A phenylalanine on a loop near the N-terminus of the small ribosomal subunit protein uS15 marked the site studied here. The starting design, a three-helix minibinder of 86 residues, surrounded that ring and extended across the target's neighbouring helices. All structures and binding outcomes below were predicted by computer, with no affinity measurements to support them.

Target sequence: MYYKFSVARLCIKQLFNSLEQIYKLAKKGLTPSQIGVILRDSHGVAQVRFVTGNKILRILKSKGLAPDLPEDLYHLIKKAVAVRKHLERNRKDKDAKFRLILIESRIHRLARYYKTKRVLPPNWKYESSTASALVA

Starting binder: GSFSGKSLAELVEAAIEEAFEVNPQAGLLFIEFLIKVAPLIDDLFDNMDKFGDDGEAFMEAIRRLMRRIEELFEEFEEEAEELLAQ

The predicted pose of the binder on its target:
């Protein structure tokens, strides 16, 4: 099978190589404070701290995947993400499970309305697994 | 192409572009992965002074971070493969 995420894997490998270099410094007996000084001088810290919300949003906009969501749709999706995060920690909360069903129903109806009004692309789709990226 | 001169940030940006070229939903899954990983890395380095002189605790924290990142990346790969199989 042809693997399709070669650059992503290289990214993880380079991150791990940087972390291993830091690990080896600690194994030589350097304190975390001494390691911090070395990392600032060698630019190592900059290489392991790699993604900010502004960079993510800029990339999404350049790909045309972060359209301006209408304010009401944005807030509904944000609420759904928060409730789903709560349910990951509290799986037995039936009231929250019911609220999530209602919120997602509203999201689907409102998205259909905005597709009719051509505010959203006609192929736009709410996916619960990736919703966090839309409202980050 | 050669990646020997690229920073990690440049590789992350290229990996995002790769994922979106494969499938827009896979691109969003990779973004979700990055959102989960970035604070874990920041946590380790923002709290380096809390280890004091305990180099062994710091080494264990690095190993735990690497293991957690690997787990999150495997979750991304599994979700992306399932998506592509549809």
């Amino acid at each position: 099978m042809y693997y399709k995420f070669s650059v992503a894997r290289l990214c993880i490998k380079q991150l791990f190589n940087s972390l291993e270099q830091i690990y080896k410094l600690a194994k030589k007996g350097l304190t975390p404070s001494q390691i911090g000084v070395i990392l600032r001088d060698s630019h190592g810290v900059a290489q392991v701290r790699f993604v900010t919300g502004n960079k993510i949003l800029r990339i999404l906009k350049s790909k045309g995947l972060a359209p301006d969501l209408p304010e009401d749709l944005y807030h509904l999706i944000k609420k759904a993400v928060a409730v789903r995060k709560h349910l990951e920690r509290n799986r037995k909360d039936k009231d929250a499970k019911f609220r999530l069903i209602l919120i997602e129903s509203r999201i689907h109806r409102l998205a259909r309305y905005y597709k009719t009004k051509r505010v959203l692309p006609p192929n736009w789709k709410y996916e619960s697994s990736t919703a966090s990226a839309l409202v980050a | 192409g050669s990646f020997s001169g690229k920073s990690l940030a440049e590789l992350v940006e290229a990996a995002i572009e790769e994922a979106f070229e494969v499938n827009p939903q896979a691109g969003l899954l990779f973004i979700e992965f990055l959102i989960k990983v970035a604070p874990l890395i920041d946590d380790l380095f923002d709290n380096m002074d809390k280890f004091g002189d305990d180099g062994e605790a710091f080494m264990e924290a690095i190993r735990r971070l690497m293991r957690r990142i690997e787990e999150l990346f495997e979750e991304f790969e599994e979700e992306a493969e399932e998506l592509l199989a549809q």

Every mutation was made in the binder, on the working design, meaning the best one so far.

The first round paired K6E with I35V, and predicted binding was about the same as the working design's. Binder Lys6, in the opening loop, had only grazed target Gln14, and glutamate found no steady partner. In helix 2, valine gave up isoleucine's packing on target Ala133. Neither contact seemed essential.

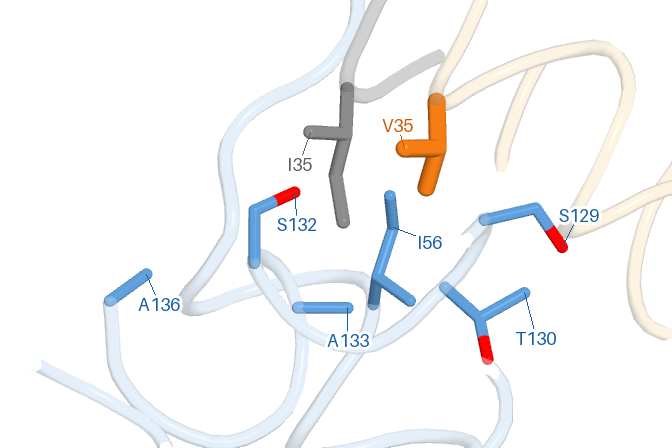
I35V near target Ile56, Thr130 and Ala133, with the old side chain gray, the new one orange and target residues blue. The close-ups each come from a single predicted structure, whose polar contacts are dashed; the discussion ignores those that don't recur across predictions.

With E32D, the complex was predicted to form as readily as before. The shorter acid in helix 2 lost a hydrogen bond to target Ser132 and rested on Thr130 instead, suggesting that the bond was worth little.

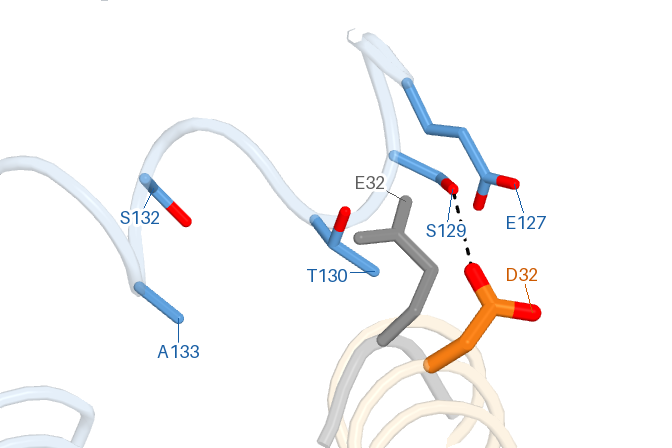
E32D near target Thr130 and Ser132.

For I41S with F45L, the model expected binding to hold. In helix 2, serine traded packing on the target's Leu15, Val48 and Phe50 for a hydrogen bond to the Val48 backbone. Leucine left the target's Leu19, Ile22 and Leu39, keeping Val48 and adding Arg49. The contacts did not explain why losing so much hydrophobic packing was tolerated.

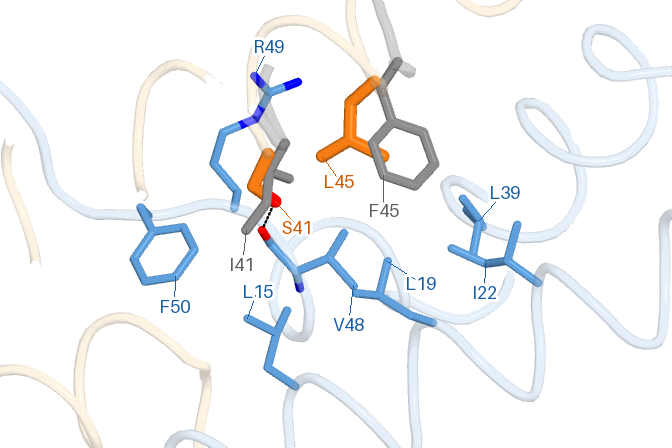
I41S and F45L with target Leu15, Leu19, Val48 and Phe50.

L11E with I31F was flagged as probably looser than the working design. Leu11, in binder helix 1, had covered the target's Leu10, Cys11 and Gln14, whereas glutamate kept only Cys11. At position 31 in helix 2, phenylalanine kept target Ile56 and exchanged Ala133 for Leu60. A charge on a greasy patch was a plausible cause, though the bulkier ring could also have been responsible.

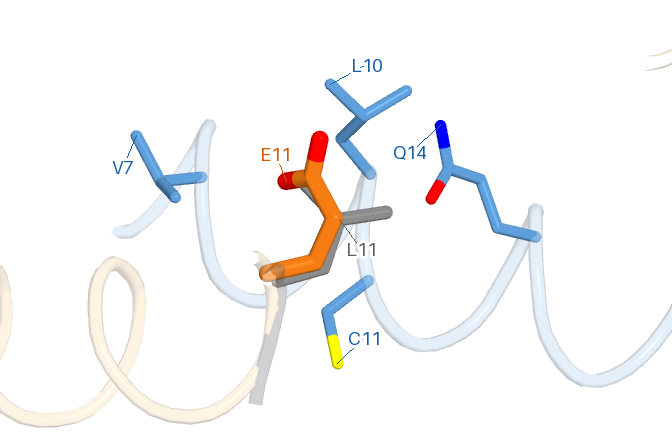
L11E beside target Leu10, Cys11 and Gln14.

After L8V, the complex was expected to form just as readily. Leu8, in binder helix 1, had reached the target's Cys11, Gln14, Leu15, Gln47, Val48 and Phe50. Valine retained only Gln14 and picked up Val51, so a well-connected residue appeared replaceable.

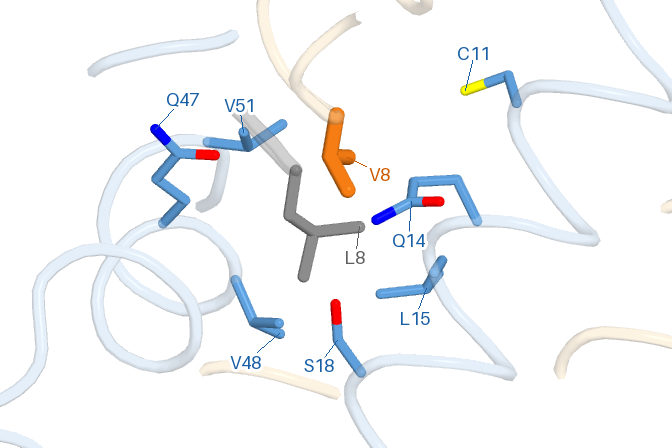
L8V with target Gln14, Val48 and Val51.

For V12I with V22T, both in helix 1, predicted binding fell. Isoleucine kept the target's Cys11 and Val51 but swapped Phe50 for Val48, and binder Leu8 also lost Phe50. Threonine stayed on target Phe5 but left Lys4. Either crowding at position 12 or a hydroxyl beside the Phe5 ring might have been the cost.

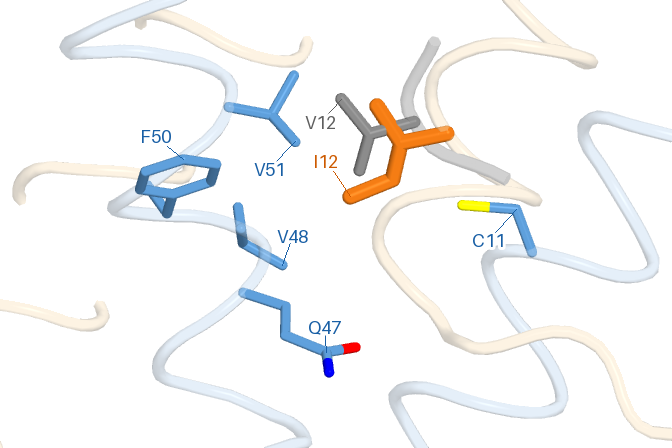
V12I with target Cys11, Val48, Phe50 and Val51.

A9M came out as probably indistinguishable from the working design in binding. Alanine in helix 1 had merely brushed target Phe50, while methionine reached Val51. However, binder Val12 lost Val51 and binder Ile16 lost target Ile59, so packing seemed to be redistributed without a net gain.

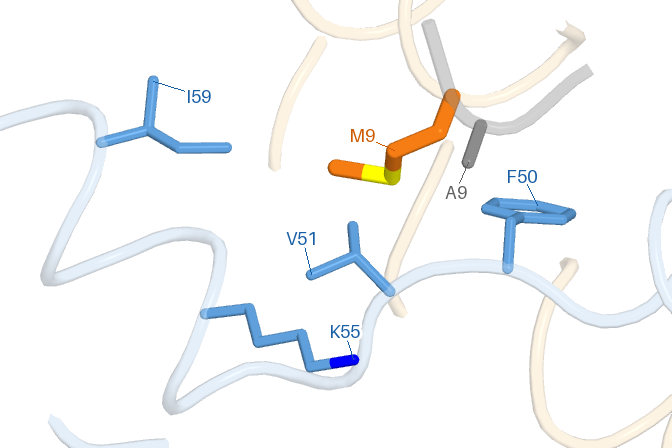
A9M near target Phe50 and Val51.

When the binder underwent F3W, the complex was predicted to form no more or less readily. The larger ring in the opening loop kept target Leu10 and added Val7. Extra contact from a potentially mobile end of the chain may count for little.

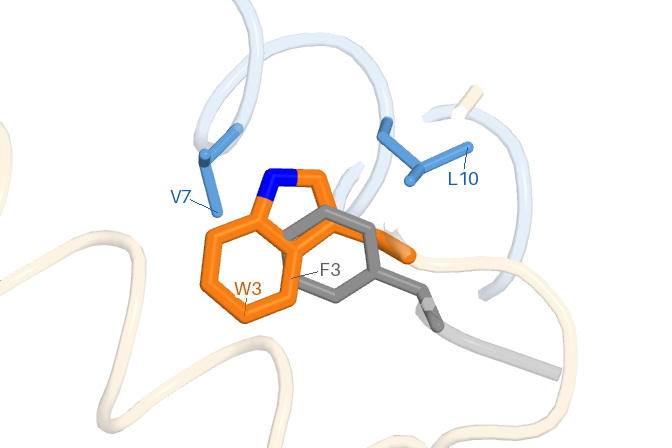
F3W beside target Val7 and Leu10.

For L8A with E17Q, both in helix 1, the model again expected binding to hold. Alanine only skimmed the target's Gln14 and Gln47, and position 17 stayed at the fringe of target Lys63 with or without its charge. As with valine earlier, position 8 apparently did not need leucine's reach.

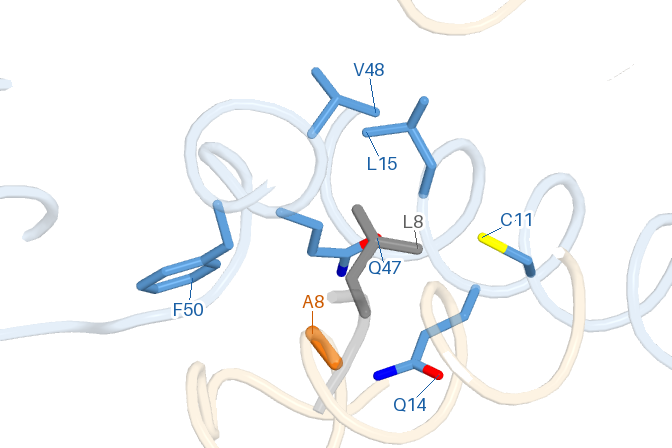
L8A with target Gln14, Gln47 and Phe50.

D42N was flagged as probably binding much like the working design. Removing this charge from helix 2 broke a salt bridge with target Arg49, leaving only glancing contact. Salt bridges open to water often contribute little, which may have applied here.

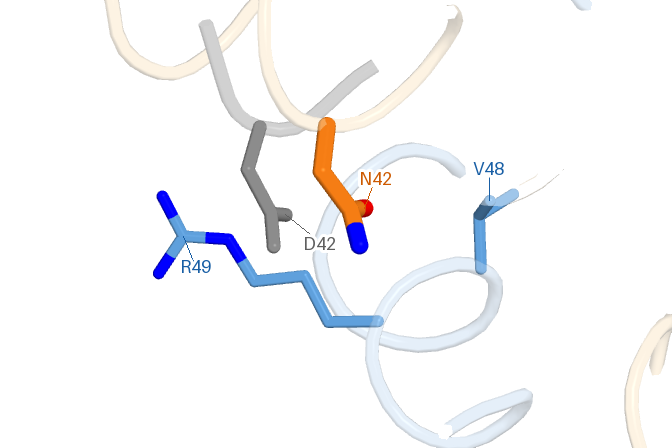
D42N near target Val48 and Arg49.

With F20I in helix 1, the modelled complex formed about as readily. Isoleucine kept target Leu65 and shifted from Leu60 to Lys63, suggesting that an aliphatic side chain could stand in for the ring.

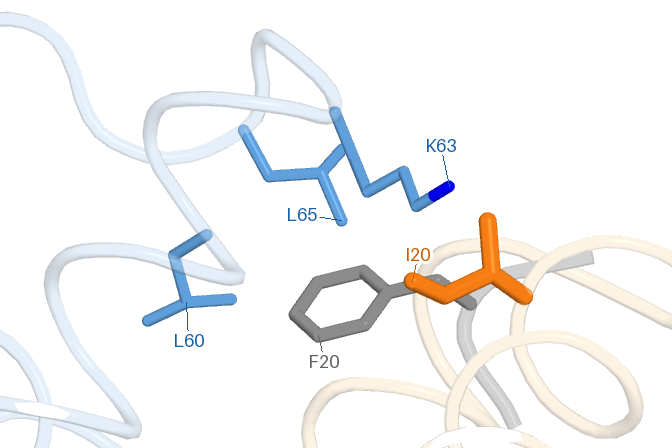
F20I with target Leu60, Lys63 and Leu65.

For K6F, predicted binding held steady. This loop position went from grazing target Gln14 to hydrogen bonding with it through the binder's backbone, which needs no particular side chain. Up to this point, no mutation had been carried forward.

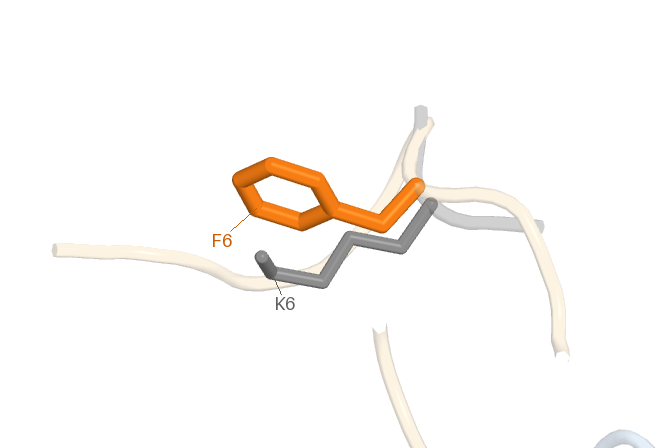
K6F, with no target residue close enough to be drawn.

E18W with M48V was flagged as probably far looser than the working design. The model could no longer place the binder reliably, so the new contacts were unknown. Glu18, in binder helix 1, had packed on the target's Phe5 and Val7 and hydrogen bonded to the backbone of Ser6, Val7 and Ala8. A carboxylate suits the exposed amide groups at the start of a helix, and tryptophan cannot accept those bonds. That loss was the likelier cause, but Met48, in a binder loop, had packed on the target's Pro32 and Ile35 and could not be ruled out.

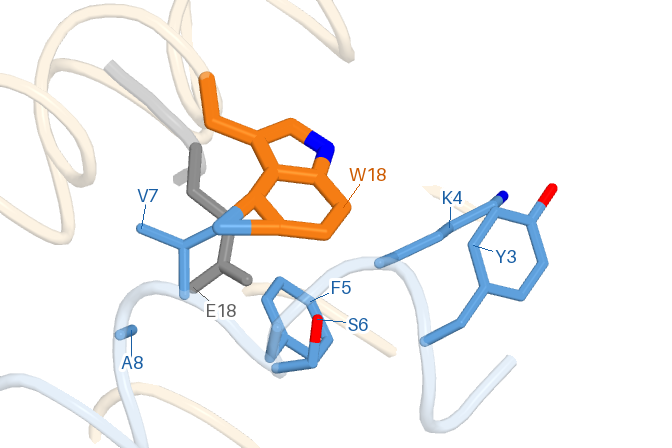
E18W with target Phe5, Ser6, Val7 and Ala8.

After A38S with R63E, the complex was predicted to form more readily, and both mutations entered the working design. In helix 2, alanine had scarcely met target Val51, whereas serine packed on Phe50. In helix 3, glutamate kept arginine's packing on target Tyr23 and added a hydrogen bond to it. An acid may also suit this lysine- and arginine-rich target, although the two contributions were not separated.

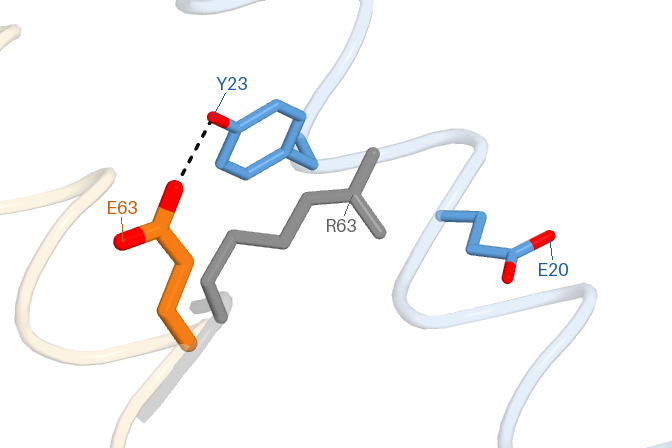
R63E beside target Glu20 and Tyr23.

For V12S, the model expected binding to rise, and this mutation was carried forward too. Valine had packed on the target's Cys11 and Phe50. Serine kept Phe50 and hydrogen bonded to the backbone of target Val51. Nearby, binder Leu8 gained target Arg49, and binder Ala9 formed a backbone-to-backbone hydrogen bond with it, though binder Ser38 lost Phe50. The small polar side chain probably let helix 1 settle against this target loop.

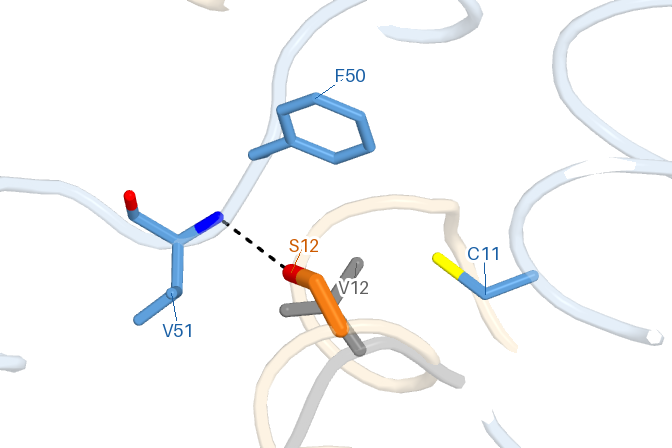
V12S with target Cys11, Phe50 and Val51.

I31V was judged probably indistinguishable in binding from the updated working design and was left out. The smaller side chain in helix 2 kept target Ile56 and replaced Leu60 with Thr130, apparently an even trade.

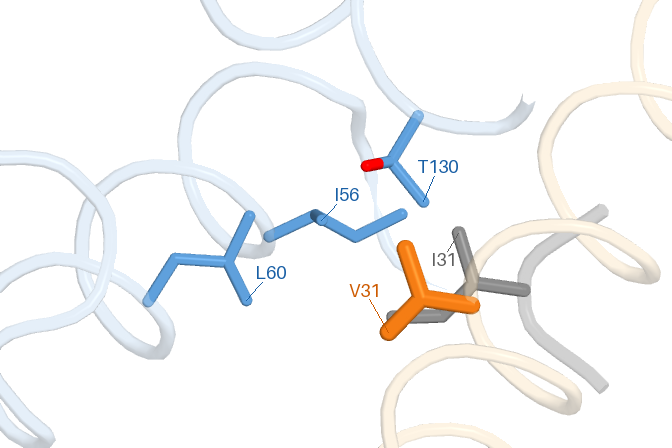
I31V with target Ile56, Leu60 and Thr130.

With S12H and E13K, both in helix 1, the complex was expected to form less readily, and the pair was dropped. Histidine preserved the hydrogen bond to target Val51, but binder Leu8 and Ala9 lost their contacts with target Arg49. Binder Glu13 had packed on the target's Val51, Lys55 and Ile59 and formed a salt bridge with Lys55, whereas lysine made no lasting contact. Charge repulsion, renewed bulk at position 12, or both could have explained the decline.

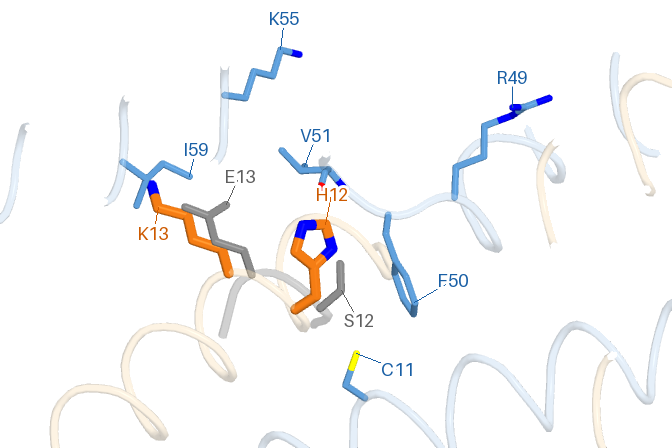
S12H and E13K with target Arg49, Val51, Lys55 and Ile59.

The best design overall carried V12S, A38S and R63E. It was predicted to bind far better than the starting design, with a confidently modelled interface.

Final binder: GSFSGKSLAELSEAAIEEAFEVNPQAGLLFIEFLIKVSPLIDDLFDNMDKFGDDGEAFMEAIERLMRRIEELFEEFEEEAEELLAQ

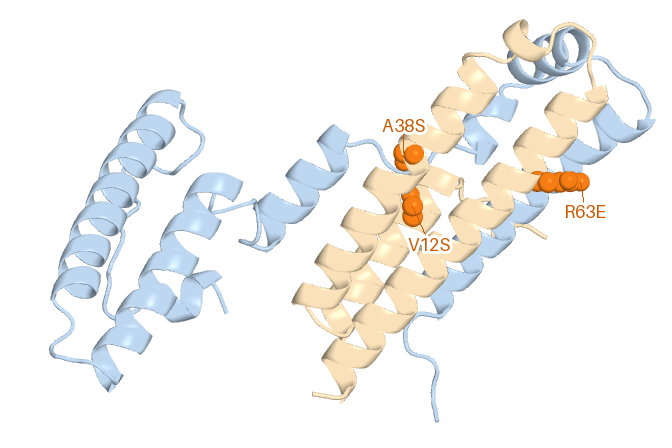
The whole final complex, with the target pale blue, the binder pale orange and side chains that differ from the start shown as orange spheres.

Against this target, the predictions favored a hydrophobic surface with well-placed polar groups. The clearest preference was for a small hydrogen-bonding residue, serine, at binder position 12, beside the target loop from Arg49 to Val51. Less certainly, because the mutations came in pairs, they favored glutamate at binder position 18 for the backbone of target Ser6 to Ala8, at 13 for Lys55 and at 63 for Tyr23, along with serine at 38 and nonpolar residues at 11, 22 and 48.

Much of the remaining interface was never varied. Binder Phe76 and Ala80 packed on target Phe5, while binder Phe58, Met59, Ile62, Met66, Ile69 and Phe73 laid a nonpolar face along the target's first helix. Binder positions 3, 6, 8, 9, 20, 32 and 42 tolerated the changes tried without a predicted gain. The choices to avoid, all drawn from paired mutations, were bulk at binder positions 12, 18 and perhaps 31, a negative charge at 11 and a positive charge at 13.